Researcher: The target is a putative nickel-responsive regulator from bacteria.

Target sequence: MNLVRFGVSMEKDLLKQFDYSIEKKGYPNRSEAFRDLVRQCLLEKIEYDPATSSIGVISFVYEHEHKDISRRLVSIGHSKLGEIISSLHIHIDEHQCMEVIVAKGTAEELKRLSDQILASKGVLHGQLMLSPLKKHH

Starting binder: MSEEEIDKRADRLGEQVYDVAKEGAEKAVEELDDDDDDEEYEKLIKKLVRRAYRAAKKIVKAMLKLNQ

Predicted starting complex, target first:
């Protein structure tokens, strides 16, 4: 048994909601719940050909006080991670915005594009929806 | 914010997402210039856009609930 201890910083209200959720699910403590979340994350996989030409829609929510998101989107537009075709900016409330990006590229490129966006500081949640394009033969 | 207000807001935002995703996907397919597959691409676009719509509604609902 090689357990390692580490610390996590979390918003007070978010943690309160997490505690309520895991108590309802019957977890005995945060550590057990957290390990299950990590296991689920590691078992996640996308079953598609990474070289397949695809269309992707990336939807994410961020705190619009963070200008890092705008700069990262510009930087990503100069990257080789697909072509951004269109985007939509939506105000959810006083502090949060949603961005929806439509892009084309290989499935791998769009996955990496999505990963870079979702890992950006200030992004609270989001996901990638992929659709492979039909091959012409 | 009430559950009903959250649902109405999520529906409105989801409709905006639907429109943008549809337009963007149609643009992406337009570059393929493949008249044999018009019906197949239409099905792919419809599937993708419906997924984007549902995902956006889910995200918005979750974010509004987490803030309250």
């Amino acid at each position: 048994m090689n357990l390692v201890r580490f610390g996590v910083s979390m918003e007070k209200d978010l943690l309160k909601q997490f505690d309520y959720s895991i108590e309802k699910k019957g977890y005995p403590n945060r550590s057990e719940a957290f390990r299950d979340l990590v296991r689920q994350c590691l078992l996640e996989k996308i079953e598609y050909d990474p070289a397949t030409s695809s269309i992707g829609v990336i939807s994410f929510v961020y705190e619009h006080e963070h200008k890092d998101i705008s700069r990262r989107l510009v930087s990503i537009g100069h990257s080789k991670l697909g072509e951004i075709i269109s985007s939509l900016h939506i105000h959810i409330d006083e502090h949060q915005c949603m961005e929806v990006i439509v892009a084309k590229g290989t499935a791998e490129e769009l996955k990496r594009l999505s990963d870079q966006i979702l890992a950006s500081k200030g992004v609270l949640h989001g996901q990638l929806m992929l659709s492979p394009l039909k091959k012409h033969h | 914010m009430s559950e009903e207000e959250i649902d109405k807001r999520a529906d409105r935002l989801g409709e905006q997402v639907y429109d943008v995703a549809k337009e963007g996907a149609e643009k992406a397919v337009e570059e393929l210039d493949d008249d044999d597959d018009d019906e197949e691409y239409e099905k792919l676009i419809k599937k993708l856009v419906r997924r984007a719509y549902r995902a956006a509604k889910k995200i918005v609902k979750a974010m509004l609930k987490l803030n309250q």

All structures and binding effects here are computed estimates that only experiments could confirm.

Would the binder's V20Q variant be a stronger or a weaker candidate in the predictions?

Modeller: Far weaker, it seems. V20, in the binder's first helix, rests against L88 on a target strand. With glutamine, no reliable bound arrangement emerges. A flexible amide may be a poor substitute for that compact nonpolar contact. The starting binder remains the reference, our best design so far.

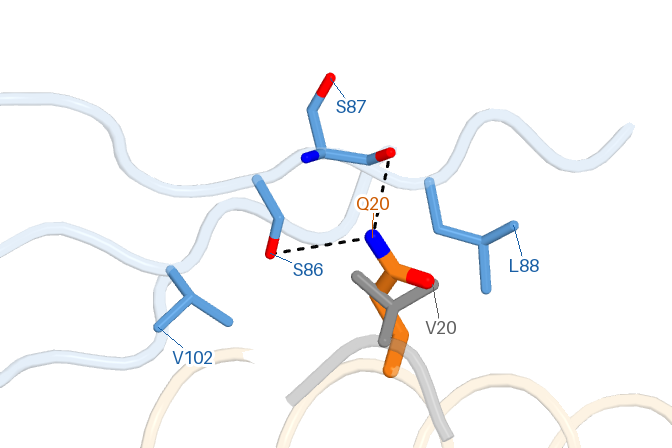
V20Q near target S86, S87, L88 and V102, with the old side chain gray, the new one orange and target residues blue. These views use one predicted model apiece and draw its polar contacts as dashes; the discussion ignores those that don't recur across predictions.

Researcher: Is the predicted effect of V60M on affinity positive, negative, or null?

Modeller: Null. In the second helix, V60 touches target M98, while methionine lies against target I92. Binder L13 picks up M98, and binder M63 gains I92 as binder L64 loses it. The hydrophobic contacts seem merely redistributed, and the reference stands.

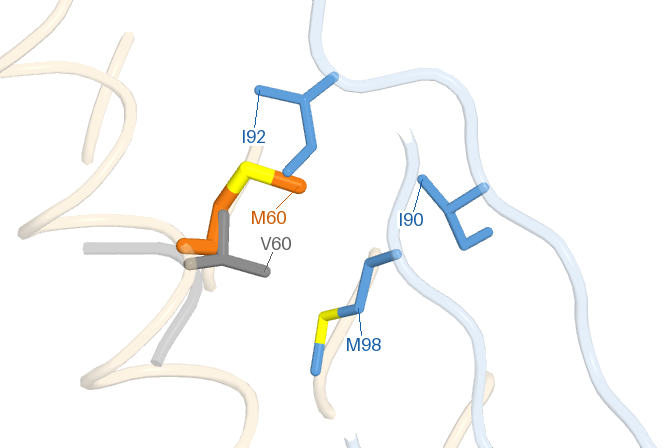
V60M with target I90, I92 and M98.

Researcher: Is R9L expected to increase affinity for the target?

Modeller: No; a large decrease is expected. R9, in the first helix, hydrogen-bonds to the backbone of target H91 and I92. Leucine has no side-chain donors and finds no lasting contact, and binder I59 also loses target M98. Those backbone bonds probably anchor this end of the helix, so R9 stays.

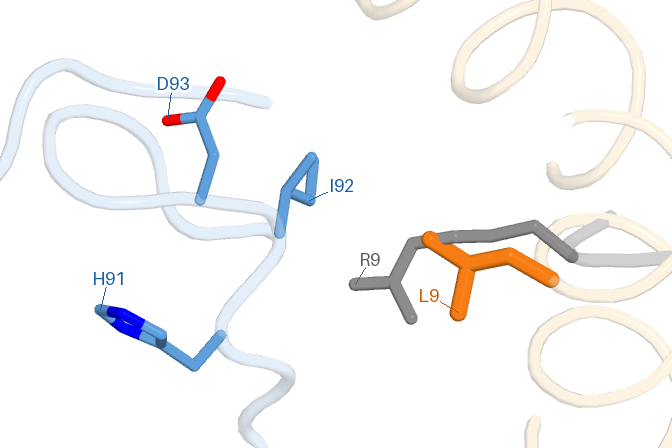
R9L with target H91, I92 and D93.

Researcher: Would L48H make a stronger or a weaker candidate?

Modeller: A much weaker one is predicted. L48, in the second helix, nestles among target I55, V57, M129 and S131. Histidine leaves the complex without a dependable pose, plausibly because a polar ring suits this mostly greasy patch badly. Leucine is retained.

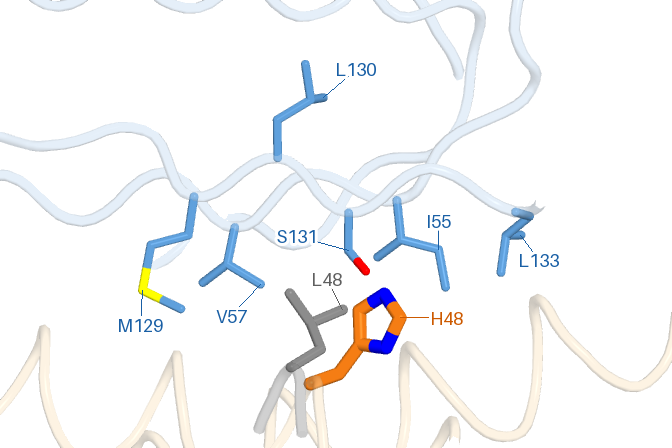
L48H with target I55, V57, M129, L130, S131 and L133.

Researcher: What about V29L: a positive, negative, or null effect?

Modeller: Null, by prediction. V29, in the first helix, only grazes target I55 and L133, and leucine grazes just L133. Binder Y41 gains target K134, while binder A25 and A28 lose their packing with target I55 and K104, respectively. The position looks peripheral, and the reference is unchanged.

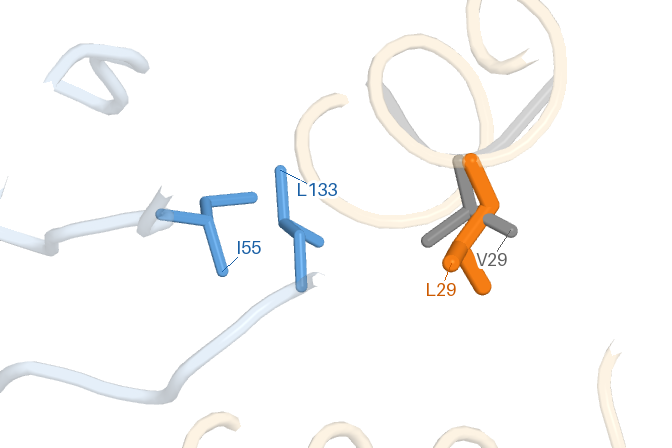
V29L with target I55 and L133.

Researcher: Is M63R expected to raise affinity?

Modeller: Yes, an increase is expected. M63, late in the second helix, lies against target V61, L124 and H125. Arginine gives up H125 but keeps the other two, and both contacts and hydrogen-bonds to target Q96, which loses its bond to binder N67. Arginine probably suits the site because its long stem preserves nonpolar packing while its tip serves a polar neighbour. This design becomes the reference.

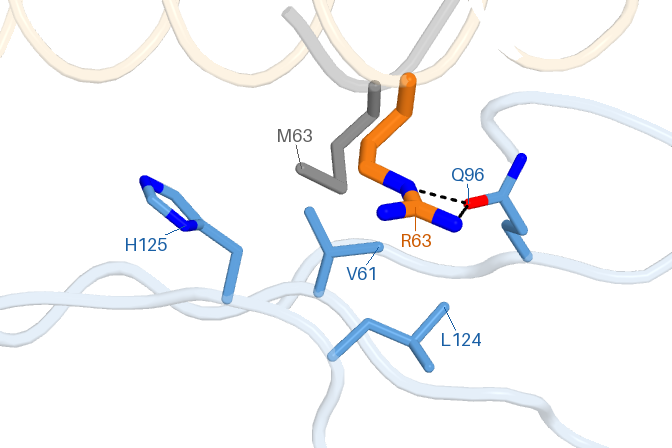
M63R with target V61, Q96, L124 and H125.

Researcher: On that new reference, would E31Q be stronger or weaker?

Modeller: Neither; its predicted binding is equivalent. E31, in the first helix, forms a salt bridge with target K104 but sits near the like-charged target E83. Glutamine hydrogen-bonds to K104 instead, and binder A55 loses target Q127. Relief from repulsion may offset the lost salt bridge. E31 stays.

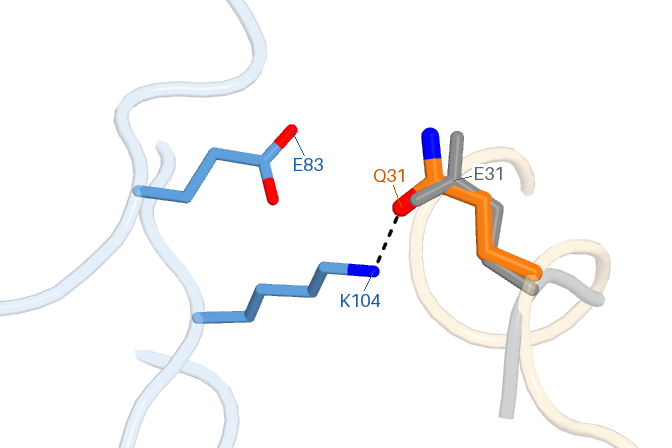
E31Q with target E83 and K104.

Researcher: Is the computed effect of R63D positive, negative, or null?

Modeller: Strongly negative. Aspartate still hydrogen-bonds to target Q96 but lacks arginine's packing against V61, Q96 and L124. Other contacts shift too: binder I59 trades target M98 for S59 and G126, and binder L64 loses target I92. The hydrogen bond alone appears insufficient, and the added negative charge may also hurt. R63 is kept.

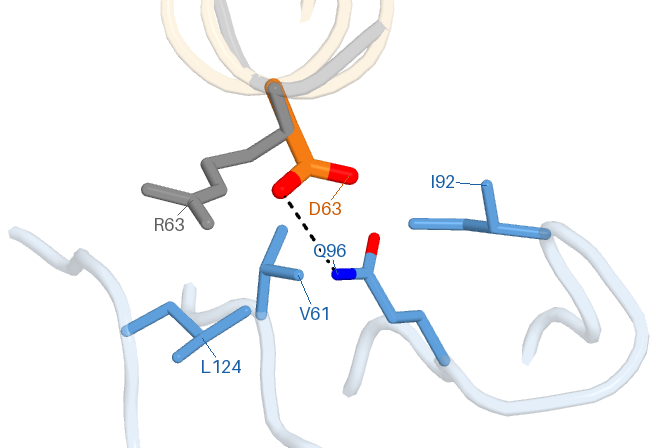
R63D with target V61, I92, Q96 and L124, the old binder overlaid on the new pose.

Researcher: Should we expect A56G to increase affinity?

Modeller: No; a decrease is expected. The methyl group of A56, in the second helix, sits against target M98, which glycine hardly reaches. Binder V60 loses M98 as well, although binder V20 gains target S87 and V100. Thinner cover over M98 and glycine's weak preference for helices could both contribute. Alanine remains.

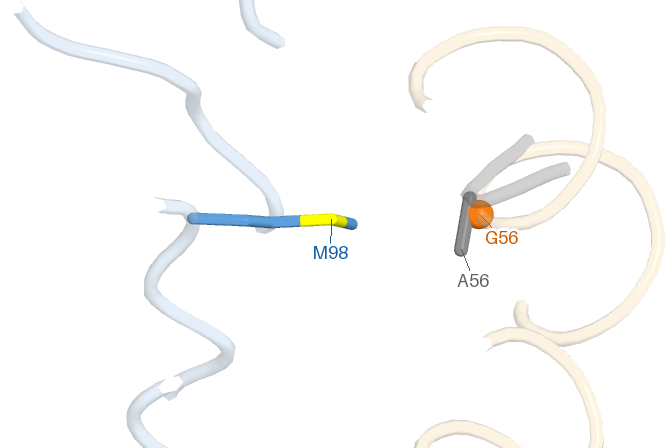
A56G with target M98.

Researcher: Would the A25W variant be a stronger or a weaker candidate?

Modeller: Far weaker, the predictions suggest. In the reference, A25 of the first helix lightly brushes target I55 and V102. Tryptophan presses against I55 and L133, and other binder residues gain contacts along target P132 to K134. However, binder A28, A52 and I59 lose target I55, V57 and M98, respectively. The bulky ring seems to unseat the helices from the strands, so it is not adopted.

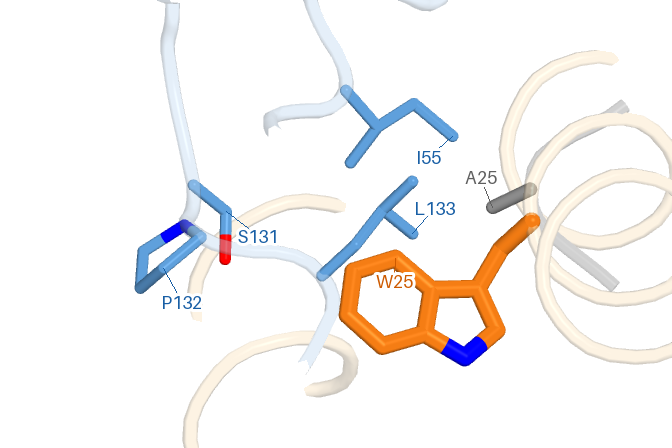
A25W with target I55, S131, P132 and L133.

Researcher: And is the effect of R63G positive, negative, or null?

Modeller: Negative in the modelling, by a wide margin. Glycine hydrogen-bonds to target Q96 through its backbone, but arginine's packing with V61, Q96 and L124 vanishes. Binder A62 gains target H125, and binder I59 again swaps target M98 for S59. Together with aspartate, this suggests that the position needs a long side chain. The reference keeps arginine.

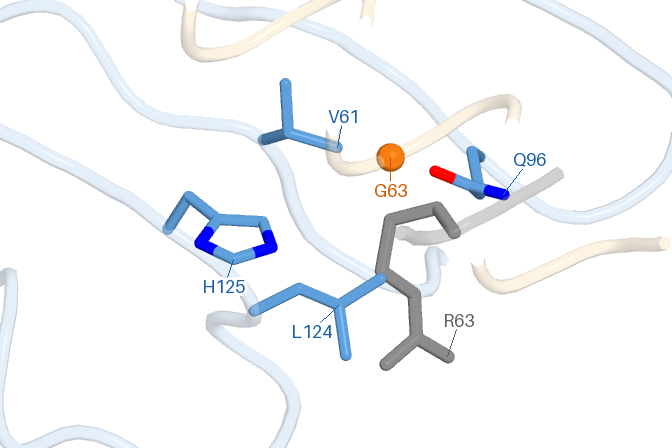
R63G with target V61, Q96, L124 and H125.

Researcher: Is A52N expected to improve affinity?

Modeller: No; a steep drop is expected. A52, in the second helix, fits against target V57 and M129. Asparagine keeps both and adds a hydrogen bond to target S59. But binder R51 loses its bond to the backbone of target L130, and binder A55 loses target Q127 and M129. The larger, polar side chain probably displaces its neighbours, costing more than it brings. A52 stays.

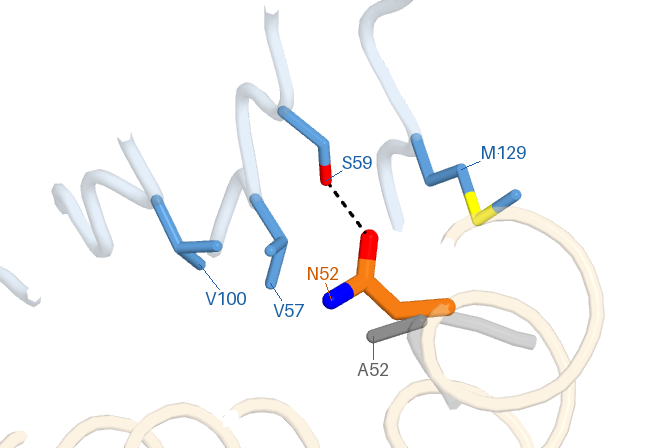
A52N with target V57, S59, V100 and M129.

Researcher: Would L48R give a stronger or a weaker candidate?

Modeller: Much weaker, as computed. Where leucine sits among target I55, V57, M129 and S131, arginine yields no trustworthy pose. Burying a charge there is likely costly, and the histidine result also points to a need for a nonpolar side chain. The reference holds.

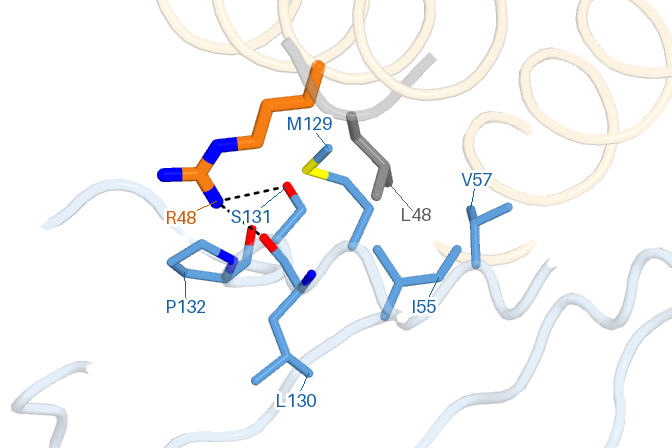
L48R with target I55, V57, M129, L130, S131 and P132.

Researcher: Is the predicted effect of V20H positive, negative, or null?

Modeller: Positive. Valine packs only against target L88, whereas histidine spreads over S86, S87, L88 and V100. It also hydrogen-bonds to S86 and to the backbone of L88 and V100. Elsewhere, binder E40 and Y41 engage target K134, while binder V60 loses target M98. Given the glutamine result, the flat ring's fit probably matters more than polarity itself. This design is the new reference, carrying V20H/M63R.

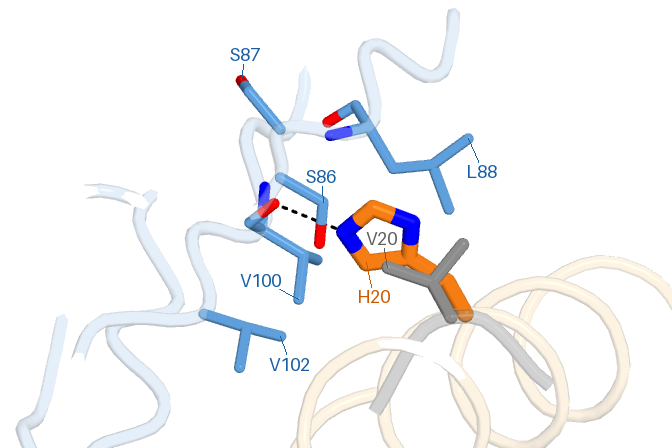
V20H with target S86, S87, L88, V100 and V102.

Researcher: Is K58R expected to increase affinity over that reference?

Modeller: No; essentially no change is expected. K58, in the second helix, has no persistent partner. Arginine reaches target K25, G26 and Y27, and hydrogen-bonds to the K25 backbone and to target Q127. Meanwhile, binder E40 and Y41 lose target K134, and binder A56 loses target M98. Gains and losses may cancel, and lysine stays.

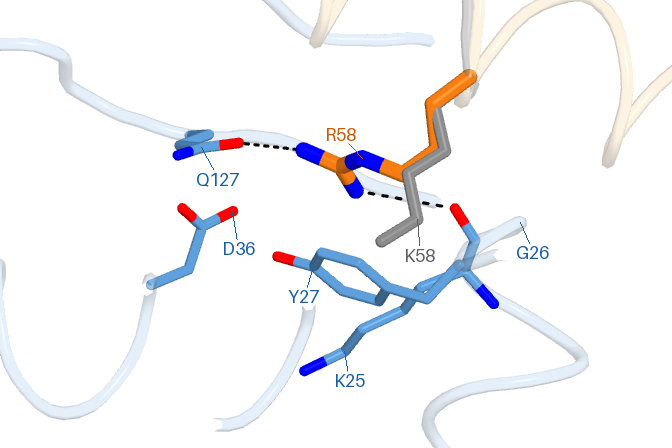
K58R with target K25, G26, Y27, D36 and Q127, the old binder overlaid on the new pose.

Researcher: Would D37E be a stronger or a weaker candidate?

Modeller: Neither; it is predicted to be equivalent. The position lies in the loop between the binder's helices, and neither acidic residue holds on to the target. Binder E40 and Y41 lose target K134 here too, which suggests that those contacts contribute little. The replacement is not carried forward.

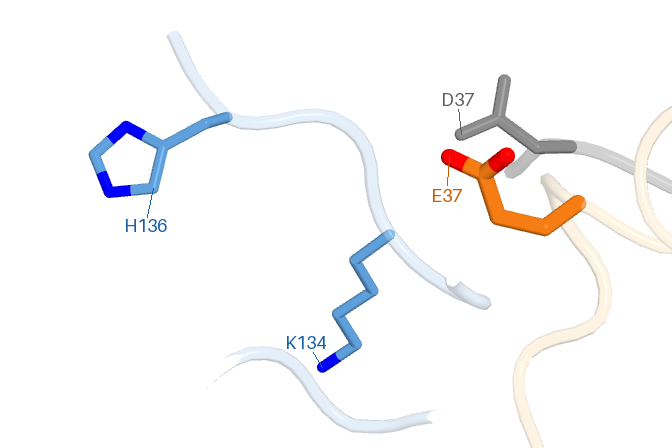
D37E with target K134 and H136.

Researcher: For H20F, is the modelled effect positive, negative, or null?

Modeller: Null. Phenylalanine covers the same target S86, S87, L88 and V100 and adds V102, but makes none of histidine's hydrogen bonds. Binder V60 regains target M98, and binder Y41 loses its bond to target K134. Ring packing thus seems the common advantage, with extra nonpolar contact perhaps making up for the missing bonds. Histidine remains in the reference.

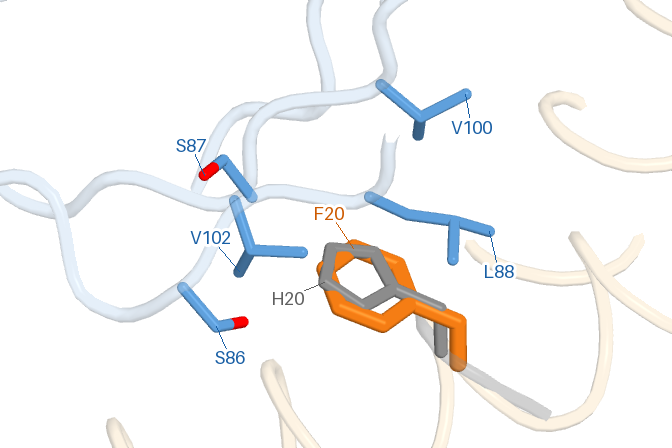
H20F with target S86, S87, L88, V100 and V102.

Researcher: Is A21K expected to increase affinity?

Modeller: No; a large decrease is expected. A21, in the first helix, makes only glancing contact with target V57 and V102, yet lysine leaves no credible bound pose. A long, charged side chain probably cannot be accommodated against those valines, so light contact need not mean spare room. Alanine is kept.

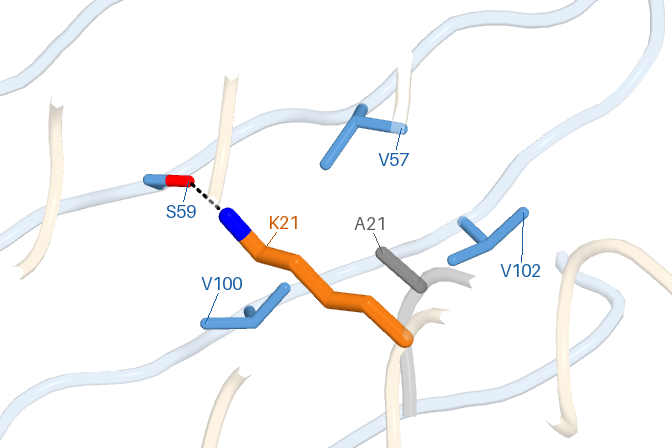
A21K with target V57, S59, V100 and V102.

Researcher: Which design is best overall?

Modeller: The one with V20H/M63R. It is predicted to bind far better than the starting binder, with a confidently modelled interface.

Final binder: MSEEEIDKRADRLGEQVYDHAKEGAEKAVEELDDDDDDEEYEKLIKKLVRRAYRAAKKIVKARLKLNQ

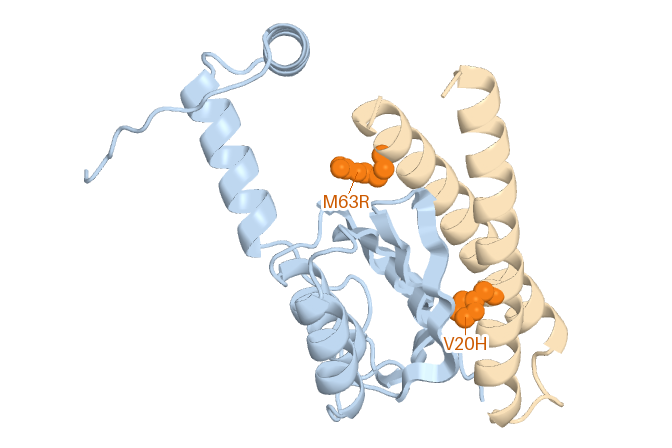
The whole final complex, with the target pale blue, the binder pale orange and the side chains that differ from the start as orange spheres.

Researcher: What does this target want from a binder?

Modeller: The predictions favor two helices seated closely on its largely hydrophobic strands. Binder position 48 wants a nonpolar side chain like leucine, against target I55, V57 and M129. Position 20 does best with a ring, histidine or phenylalanine, across target S86 to L88 and V100. Position 9 favors arginine for bonding to the backbone of target H91 and I92. Position 63 favors a long side chain, with arginine best of those tried, packing against target V61 and L124 while hydrogen-bonding to Q96.

Alanine is preferred at binder positions 21, 25, 52 and 56. Avoid bulky or polar replacements at the first three and glycine at the last, along with glutamine at 20, leucine at 9, polar or charged residues at 48 and short ones at 63. Conservative replacements at 29, 31, 37, 58 and 60 make little predicted difference. Throughout, a new contact appears to help only when the helices keep their existing fit.